# A nanobody against ubiquitin-related modifier 1

The target was a eukaryotic homolog of ubiquitin-related modifier 1, a small protein with a ubiquitin-like fold.

Target sequence: MGSKETPDLKIILEFGAGAELLFGNIKKRQLSLNGAQKWTIAELLKWMHANILTERAELFIQGDTVRPGILVLINDTDWELLGELEYELQPNDNVLFISTLHGG

Starting nanobody sequence: QVKLEESGGGLVQAGRSLRLSCAASEHLSSLFLMGWFRQAPGKERESVAVIRSKDGPTSYADSVKGRFTISRDNAKKTLYLQMNSLKPEDTAVYYCAAIEEGDDYTISWGQGTQVTVSS

Predicted starting complex, target first:
Amino acid sequence: MGSKETPDLKIILEFGAGAELLFGNIKKRQLSLNGAQKWTIAELLKWMHANILTERAELFIQGDTVRPGILVLINDTDWELLGELEYELQPNDNVLFISTLHGG
Amino acid sequence: QVKLEESGGGLVQAGRSLRLSCAASEHLSSLFLMGWFRQAPGKERESVAVIRSKDGPTSYADSVKGRFTISRDNAKKTLYLQMNSLKPEDTAVYYCAAIEEGDDYTISWGQGTQVTVSS
């Protein structure tokens, strides 16, 4: 009987400026991801596409990344400074998606 | 809602420089994030440069790194984009945007200023 625990990787997803419409109008949710694997933003996007993106995927995902009008901030820092798709998620990371496609 | 007004656009020869200004109706430190975006004919609006208002980390699109610099003057409530070594590919309407902190992350947009770079 093993006492070994692989704790889930807990992160916070936030959505702003209408991005939440693509995710059931939930502006903020905590995710518990399988802690036995490494999670990059690229892997998170695939998971979100498969598990919580409810409609109009083309307004959020383009290829293997976010659509160009989506800002991505990790702990209030633009993901461009942190490696974008290659950034490895850490416990309690806050990942914010802001859609600039609204009104444009 | 913060109001934003861009200025400084125009027609310029390739290799030259322009400086865009964006006057805000509120102190810049009260905003979560500000940035410059651009939209070329037939293309989607894209991020050009972003600055986080508190303590000012900046980021840039790959296509403008080393040529463009985002900056601000808090006393004048003004955001700037210094555009050096302009290329015809930089031709677009440039928009200032501000994101207010809050549950909704509301985005305010300026009306845009045209930049045309001739070869």
């Amino acid at each position: 009987m093993g006492s070994k625990e692989t704790p889930d990787l807990k992160i916070i997803l936030e959505f702003g400026a209408g991005a939440e419409l693509l995710f059931g109008n939930i502006k903020k949710r905590q995710l518990s991801l399988n802690g036995a694997q490494k999670w990059t933003i690229a892997e998170l996007l695939k998971w979100m596409h498969a598990n919580i993106l409810t409609e109009r995927a083309e307004l959020f995902i383009q290829g293997d990344t976010v659509r160009p009008g989506i800002l991505v901030l990790i702990n209030d820092t633009d993901w461009e400074l942190l490696g974008e798709l290659e950034y490895e998620l850490q416990p309690n990371d806050n990942v914010l998606f802001i859609s600039t496609l609204h009104g444009g | 809602q913060v109001k934003l007004e861009e200025s400084g656009g125009g027609l310029v020869q390739a290799g030259r420089s322009l400086r865009l200004s964006c006057a805000a109706s509120e102190h810049l430190s009260s905003l979560f994030l500000m940035g410059w975006f651009r939209q070329a004919p037939g293309k989607e609006r894209e991020s050009v440069a972003v600055i986080r208002s508190k303590d000012g980390p900046t980021s840039y699109a790959d296509s403008v790194k080393g040529r463009f610099t985002i900056s601000r003057d808090n006393a004048k409530k003004t955001l700037y984009l210094q555009m050096n070594s302009l290329k015809p590919e930089d031709t677009a309407v440039y928009y200032c945007a501000a994101i207010e902190e809050g549950d909704d992350y509301t985005i305010s947009w300026g009306q845009g200023t045209q930049v045309t770079v001739s070869s």

The site on the target centered on strands bearing G16, L71, L73, L96 and I98, a largely nonpolar surface. Around it lay loops carrying A17, T100, the basic K27 and R67, and the acidic D76 and D78, along with a helix presenting E80 and L81.

All structures and binding effects came from a computer model, and none was measured. Each candidate added one nanobody mutation to the baseline, the best design up to that point, and was compared with it. Residues are numbered sequentially along each chain, without an antibody scheme.

## 1. I99L

The CDR3 mutation I99L was predicted to weaken binding greatly. Isoleucine had packed against target I98, whereas the leucine candidate could not be placed reliably on the target. The two side chains are isomers, so the result suggested a sensitivity to where the chain branched.

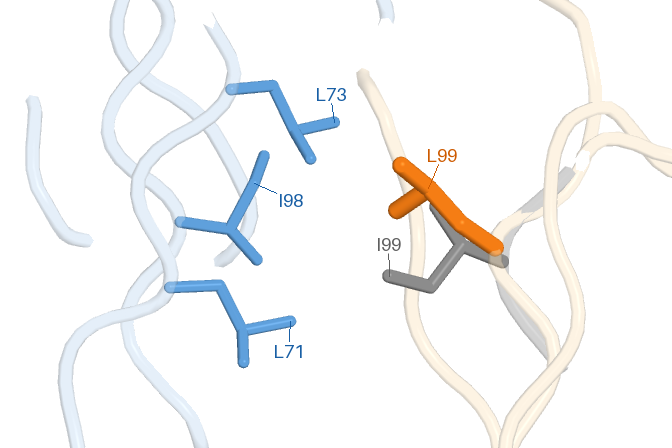
I99L near target L71, L73 and I98, with the old side chain in gray, the new one in orange and target residues in blue. Throughout, dashed lines are the polar contacts of just the one model drawn; the text goes by what most predictions agree on, which may be fewer bonds.

## 2. V50A

Predicted affinity was far lower with V50A, in CDR2. Valine had only grazed target D78, yet alanine left the binding geometry uncertain. So slight a contact did not explain the loss, although a smaller side chain may have given less support to its neighbors.

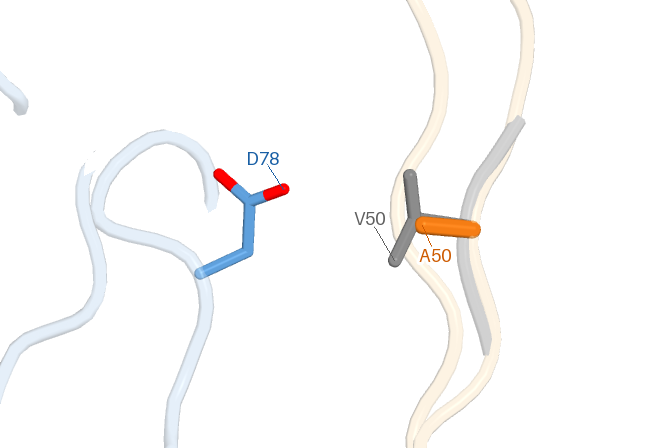
V50A, overlaid on the baseline pose, beside target D78.

## 3. T58Q

T58Q, also in CDR2, left predicted affinity about the same and was not kept. Threonine and glutamine both made only marginal contact with target L81, so the longer polar side chain appeared to find nothing new.

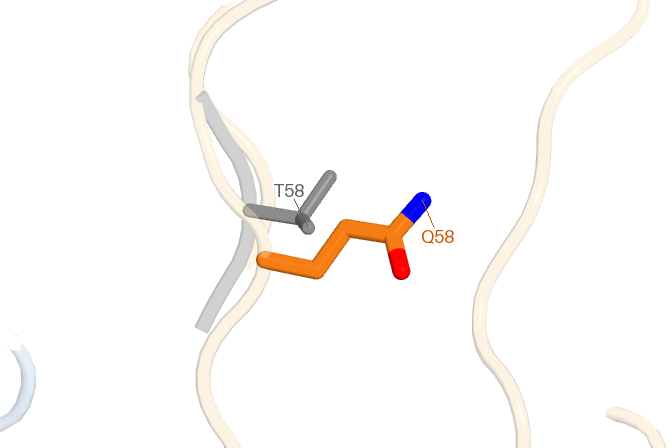
T58Q, with no target residue close enough to be drawn.

## 4. D104P

The CDR3 mutation D104P was computed to be highly unfavorable. Aspartate had formed a salt bridge with target K27 and a backbone-to-backbone hydrogen bond with target A17. Proline lacks both the charge and a backbone NH, and it restricts loop shape. Any of these differences could explain why no dependable complex emerged.

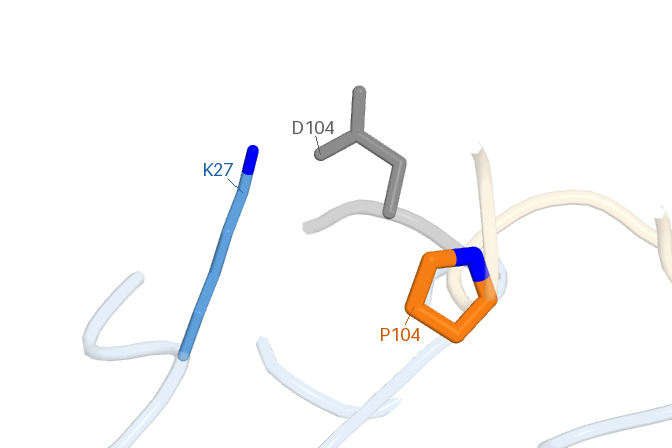
D104P, superimposed on the baseline pose, near target K27.

## 5. Y105L

With Y105L in CDR3, the nanobody was predicted to bind much worse. The tyrosine had lain across target G16, L96 and I98, while leucine yielded no well-defined arrangement. Glycine leaves a strand's backbone exposed, and a flat ring probably covered that surface better than a branched side chain could.

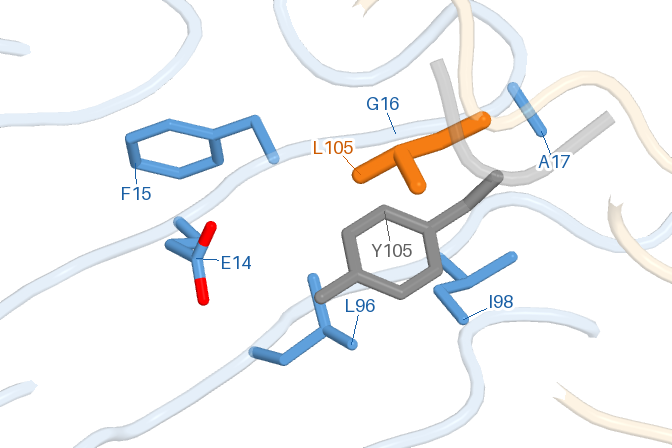
Y105L and the target surface around G16, L96 and I98.

## 6. I107E

I107E sharply lowered predicted affinity. This CDR3 isoleucine had rested against target A17, I98 and T100, and its replacement left the complex unresolved. A carboxylate in that mostly nonpolar setting would probably have shed water without gaining a compensating charge partner.

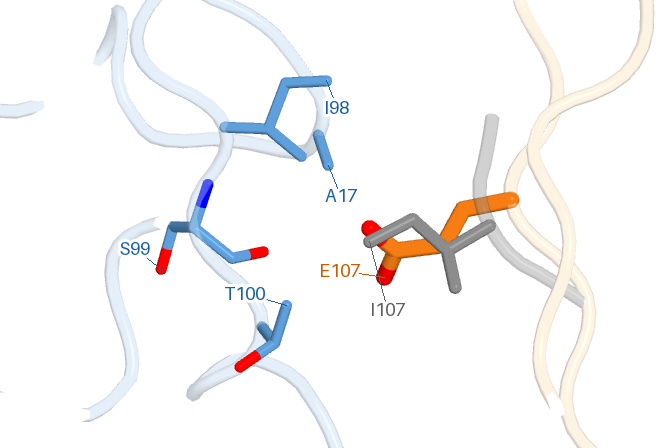
I107E, laid onto the baseline pose, near target A17, I98 and T100.

## 7. Y105R

Y105R was predicted to weaken binding severely. Tyrosine's packing on target G16, L96 and I98 gave way to an uncertain placement of the nanobody. Arginine has a planar tip, but its charge and flexibility apparently made it a poor substitute for the ring.

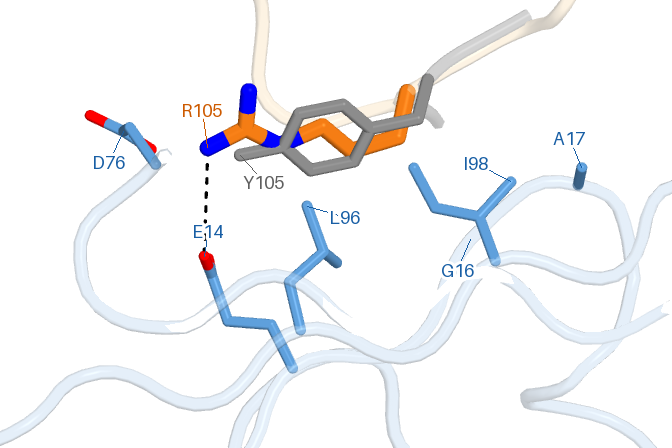
Y105R among target residues including E14, G16, L96 and I98.

## 8. L33R

In CDR1, L33R was computed to be strongly unfavorable. Leucine had only brushed target L73, and no contacts could be assigned reliably to arginine. The loss of that light touch seemed a less likely cause than the arrival of a long, charged group beside the nonpolar strands.

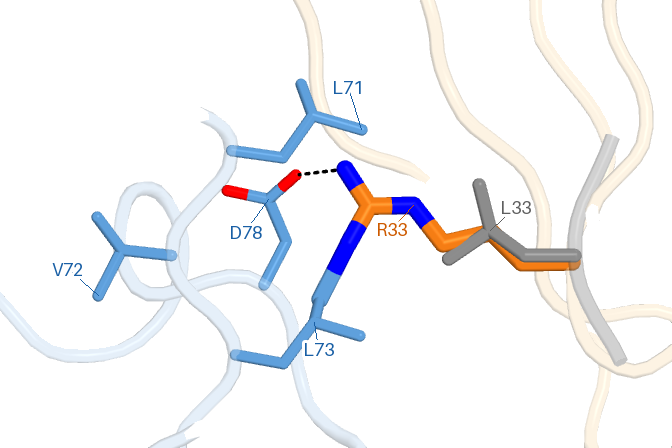
L33R near target L71, L73 and D78.

## 9. R52H

The CDR2 candidate R52H was predicted to bind about as well as the baseline and was not adopted. Like arginine, histidine packed against target D76 and hydrogen-bonded to its backbone. Because histidine is mostly uncharged at neutral pH, these contacts seemed to matter more than a positive charge.

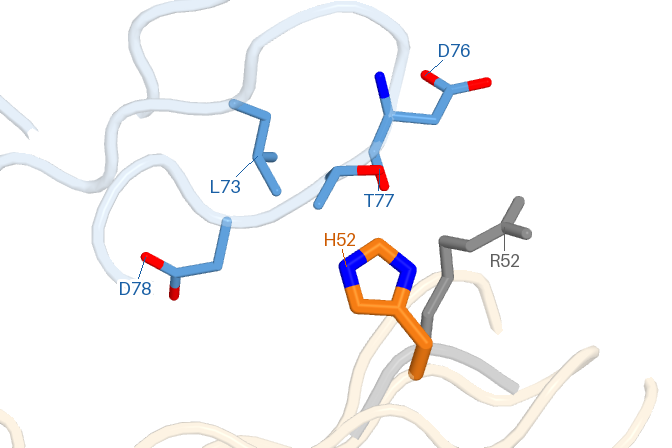
R52H beside target L73, D76, T77 and D78.

## 10. E101R

Predicted affinity was higher with the CDR3 mutation E101R, and this candidate became the baseline. Glutamate had made no steady contact with the target, whereas arginine formed a salt bridge with target D76. Reversing the charge plausibly suited this acidic loop.

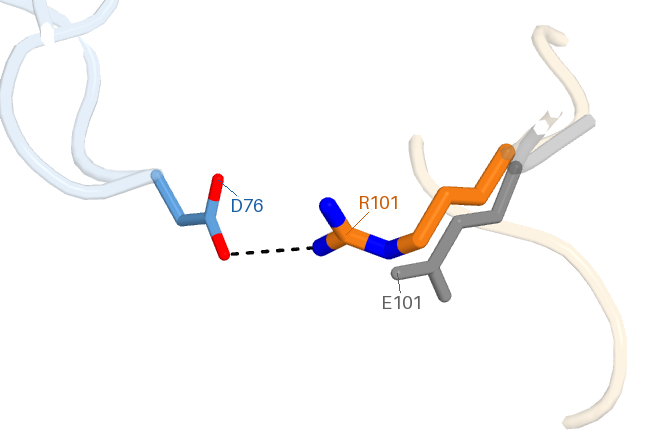
E101R beside target D76.

## 11. Y105H

Y105H was predicted to bind far worse than the new baseline. There, tyrosine had packed against target E14, G16, L96 and I98 and hydrogen-bonded to E14. Histidine produced no trustworthy pose. Taken with the leucine and arginine results, this pointed to a need for tyrosine's larger, less polar ring, and possibly its hydroxyl.

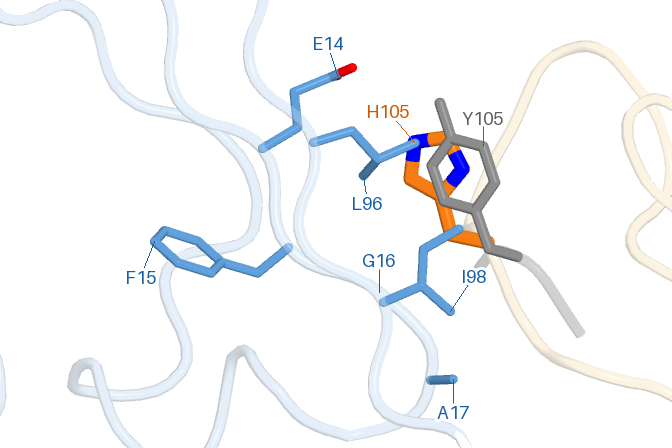
Y105H facing target E14, G16, L96 and I98.

## 12. F32L

The CDR1 mutation F32L brought a large fall in predicted affinity. Phenylalanine had spanned target L73 and L96 on the strands and D76 in the loop. With leucine, the model settled on no clear binding mode, suggesting that hydrophobicity could not replace the ring's reach and flat face.

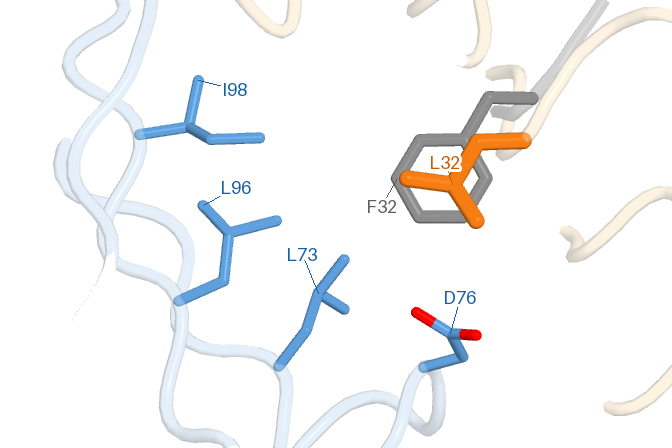
F32L near target L73, D76, L96 and I98.

## 13. F32G

F32G was computed to be very unfavorable. It removed the side chain that had contacted target L73, D76 and L96, and the complex was again poorly defined. Glycine may have loosened CDR1, but loss of the ring was the simpler explanation for both mutations at this position.

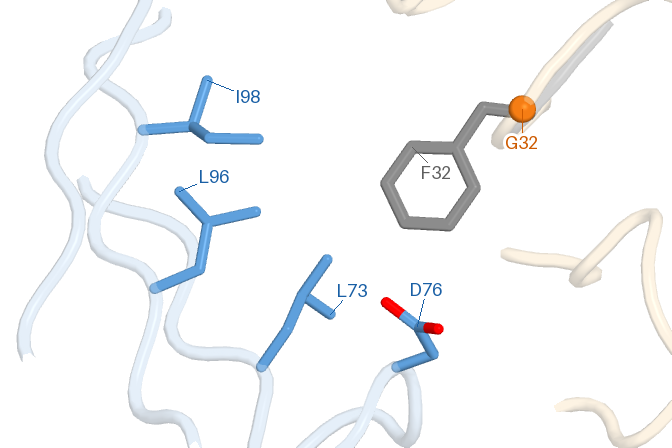
F32G with target L73, D76, L96 and I98.

## 14. P57L

P57L, in CDR2, was predicted to strengthen binding greatly and joined E101R in the baseline. Proline had scarcely reached target L81, whereas leucine packed against this helix residue. The nonpolar contact, perhaps helped by a freer backbone, apparently outweighed the loss of packing between nanobody R52 and target D76.

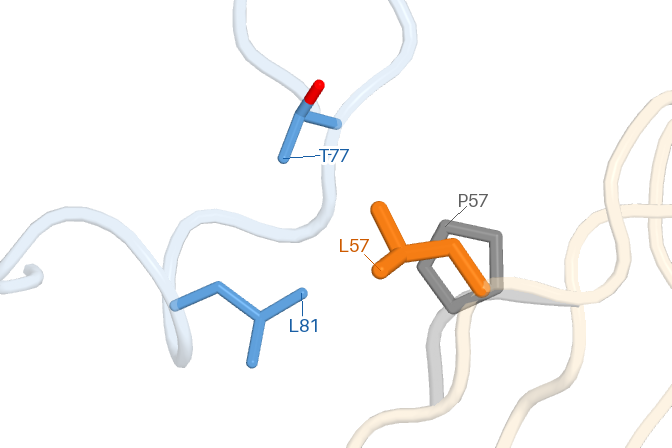
P57L beside target T77 and L81.

## 15. V50L

The V50L candidate was predicted to bind better, and the mutation was carried forward. Leucine kept valine's glancing contact with target D78 and added another with target L71, while nanobody S59 and K65 stopped packing against target E80. These changes did not clearly explain the gain, though better filling of space would fit both this result and the loss with alanine.

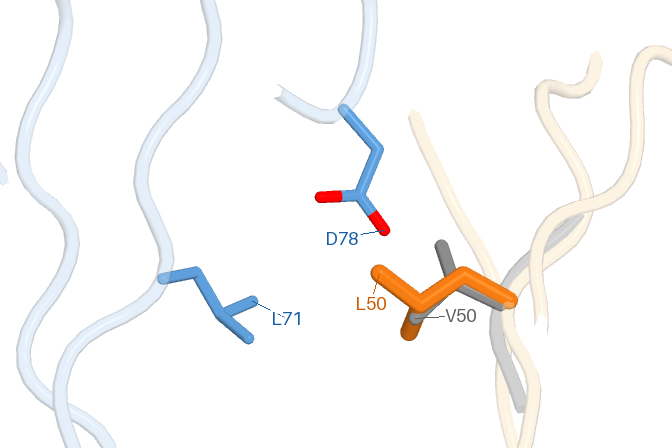
V50L near target L71 and D78.

## 16. R101E

The reversion R101E was computed to be roughly neutral, so the baseline retained arginine. The salt bridge to target D76 disappeared. Meanwhile, nanobody D104 gained a backbone hydrogen bond with target A17 and lost its packing against target K27. That adjustment may have compensated, or the bridge may have mattered less once CDR2 had changed.

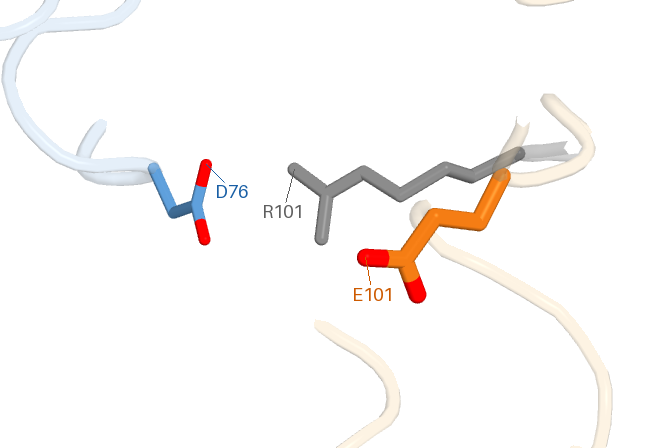
R101E beside target D76.

## 17. L33F

Predicted affinity changed little with L33F, which was set aside. Leucine by now packed against target L73, and phenylalanine contacted both L73 and D76. Nanobody L50 also gained packing against target L71, and nanobody Y105 a backbone hydrogen bond with target A17. The position accepted a larger nonpolar group, but the added contacts brought no evident benefit.

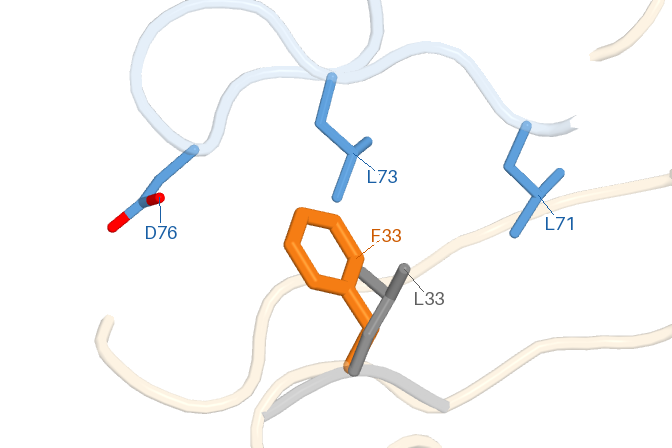
L33F near target L71, L73 and D76.

## 18. I99W

I99W was predicted to weaken binding. Tryptophan kept isoleucine's contact with target I98 and extended to target L71 and T100. Elsewhere, nanobody L50 and R52 gained packing against target L71 and D76, respectively, and nanobody D104 exchanged packing on target K27 for a backbone hydrogen bond with target A17.

Nanobody I107, however, lost its packing against target I98. The bulky ring may have disturbed a close fit, consistent with the sensitivity to shape seen with leucine.

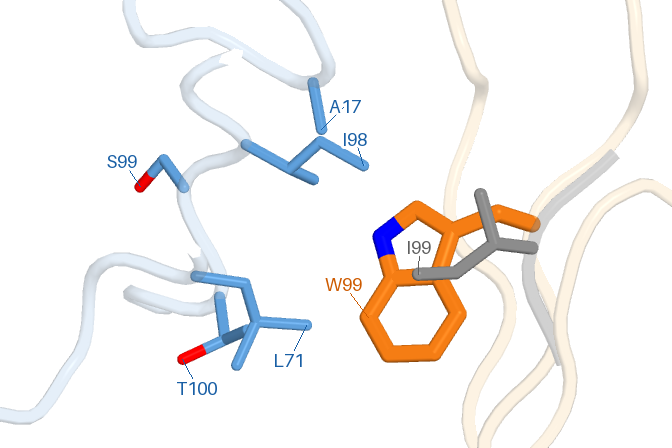
I99W among target A17, L71, I98 and T100.

## 19. R52L

With R52L, predicted affinity was much lower. Arginine had hydrogen-bonded to target T77 and the backbone of target D76, whereas leucine only skimmed target L73 and D76. Nanobody D104 again gained the backbone bond to target A17 and lost packing on target K27. Since histidine had been tolerated in an earlier baseline, the likely problem was leucine's lack of a side-chain hydrogen-bond donor.

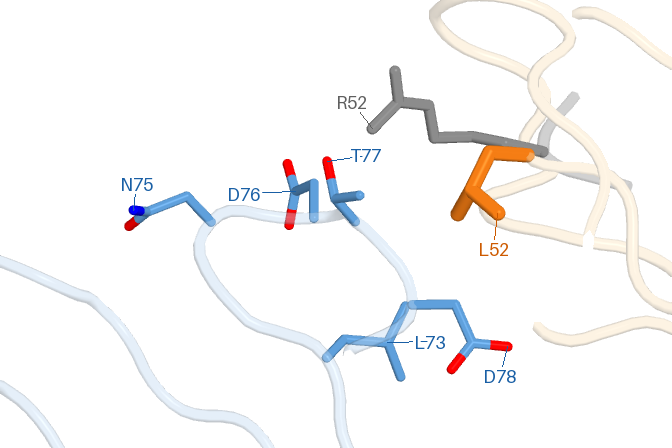
R52L beside target L73, D76 and T77.

## The resulting design

The best design combined E101R, P57L and V50L. It was predicted to bind far better than the starting nanobody, and its interface was modelled with confidence.

Final sequence: QVKLEESGGGLVQAGRSLRLSCAASEHLSSLFLMGWFRQAPGKERESVALIRSKDGLTSYADSVKGRFTISRDNAKKTLYLQMNSLKPEDTAVYYCAAIERGDDYTISWGQGTQVTVSS

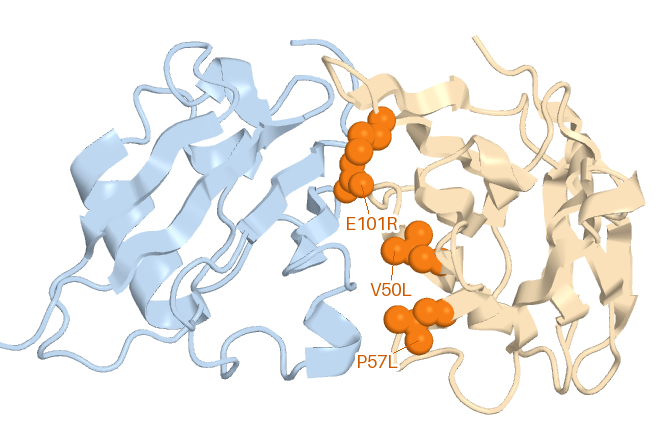
The final complex, with the target in pale blue, the nanobody in pale orange and the side chains changed by V50L, P57L and E101R as orange spheres.

## What the target favored in a binder

Over the target's strands, the predictions favored closely fitted, largely nonpolar side chains: aromatic rings at nanobody F32 and Y105, and isoleucines at positions 99 and 107. Nanobody position 33 accepted leucine or phenylalanine. Framework residues F37 and W109 added packing, and E44 and K65 formed salt bridges with target R67 and E80, respectively, but none of these four was varied.

Toward the target's helix and acidic loop, the predictions favored leucine at nanobody position 57, against target L81, and leucine over smaller residues at position 50. Nanobody position 52 appeared to need a hydrogen-bond donor for the backbone of target D76. In CDR3, aspartate at 104, paired with target K27, was preferred to proline, while arginine at 101 helped at first but was later dispensable.

The predictions argued against replacing the nanobody's rings at 32 and 105 with smaller or charged groups, placing charge at 33 or 107, reshaping I99, or making position 52 nonpolar. Additional contacts alone did not ensure higher predicted affinity.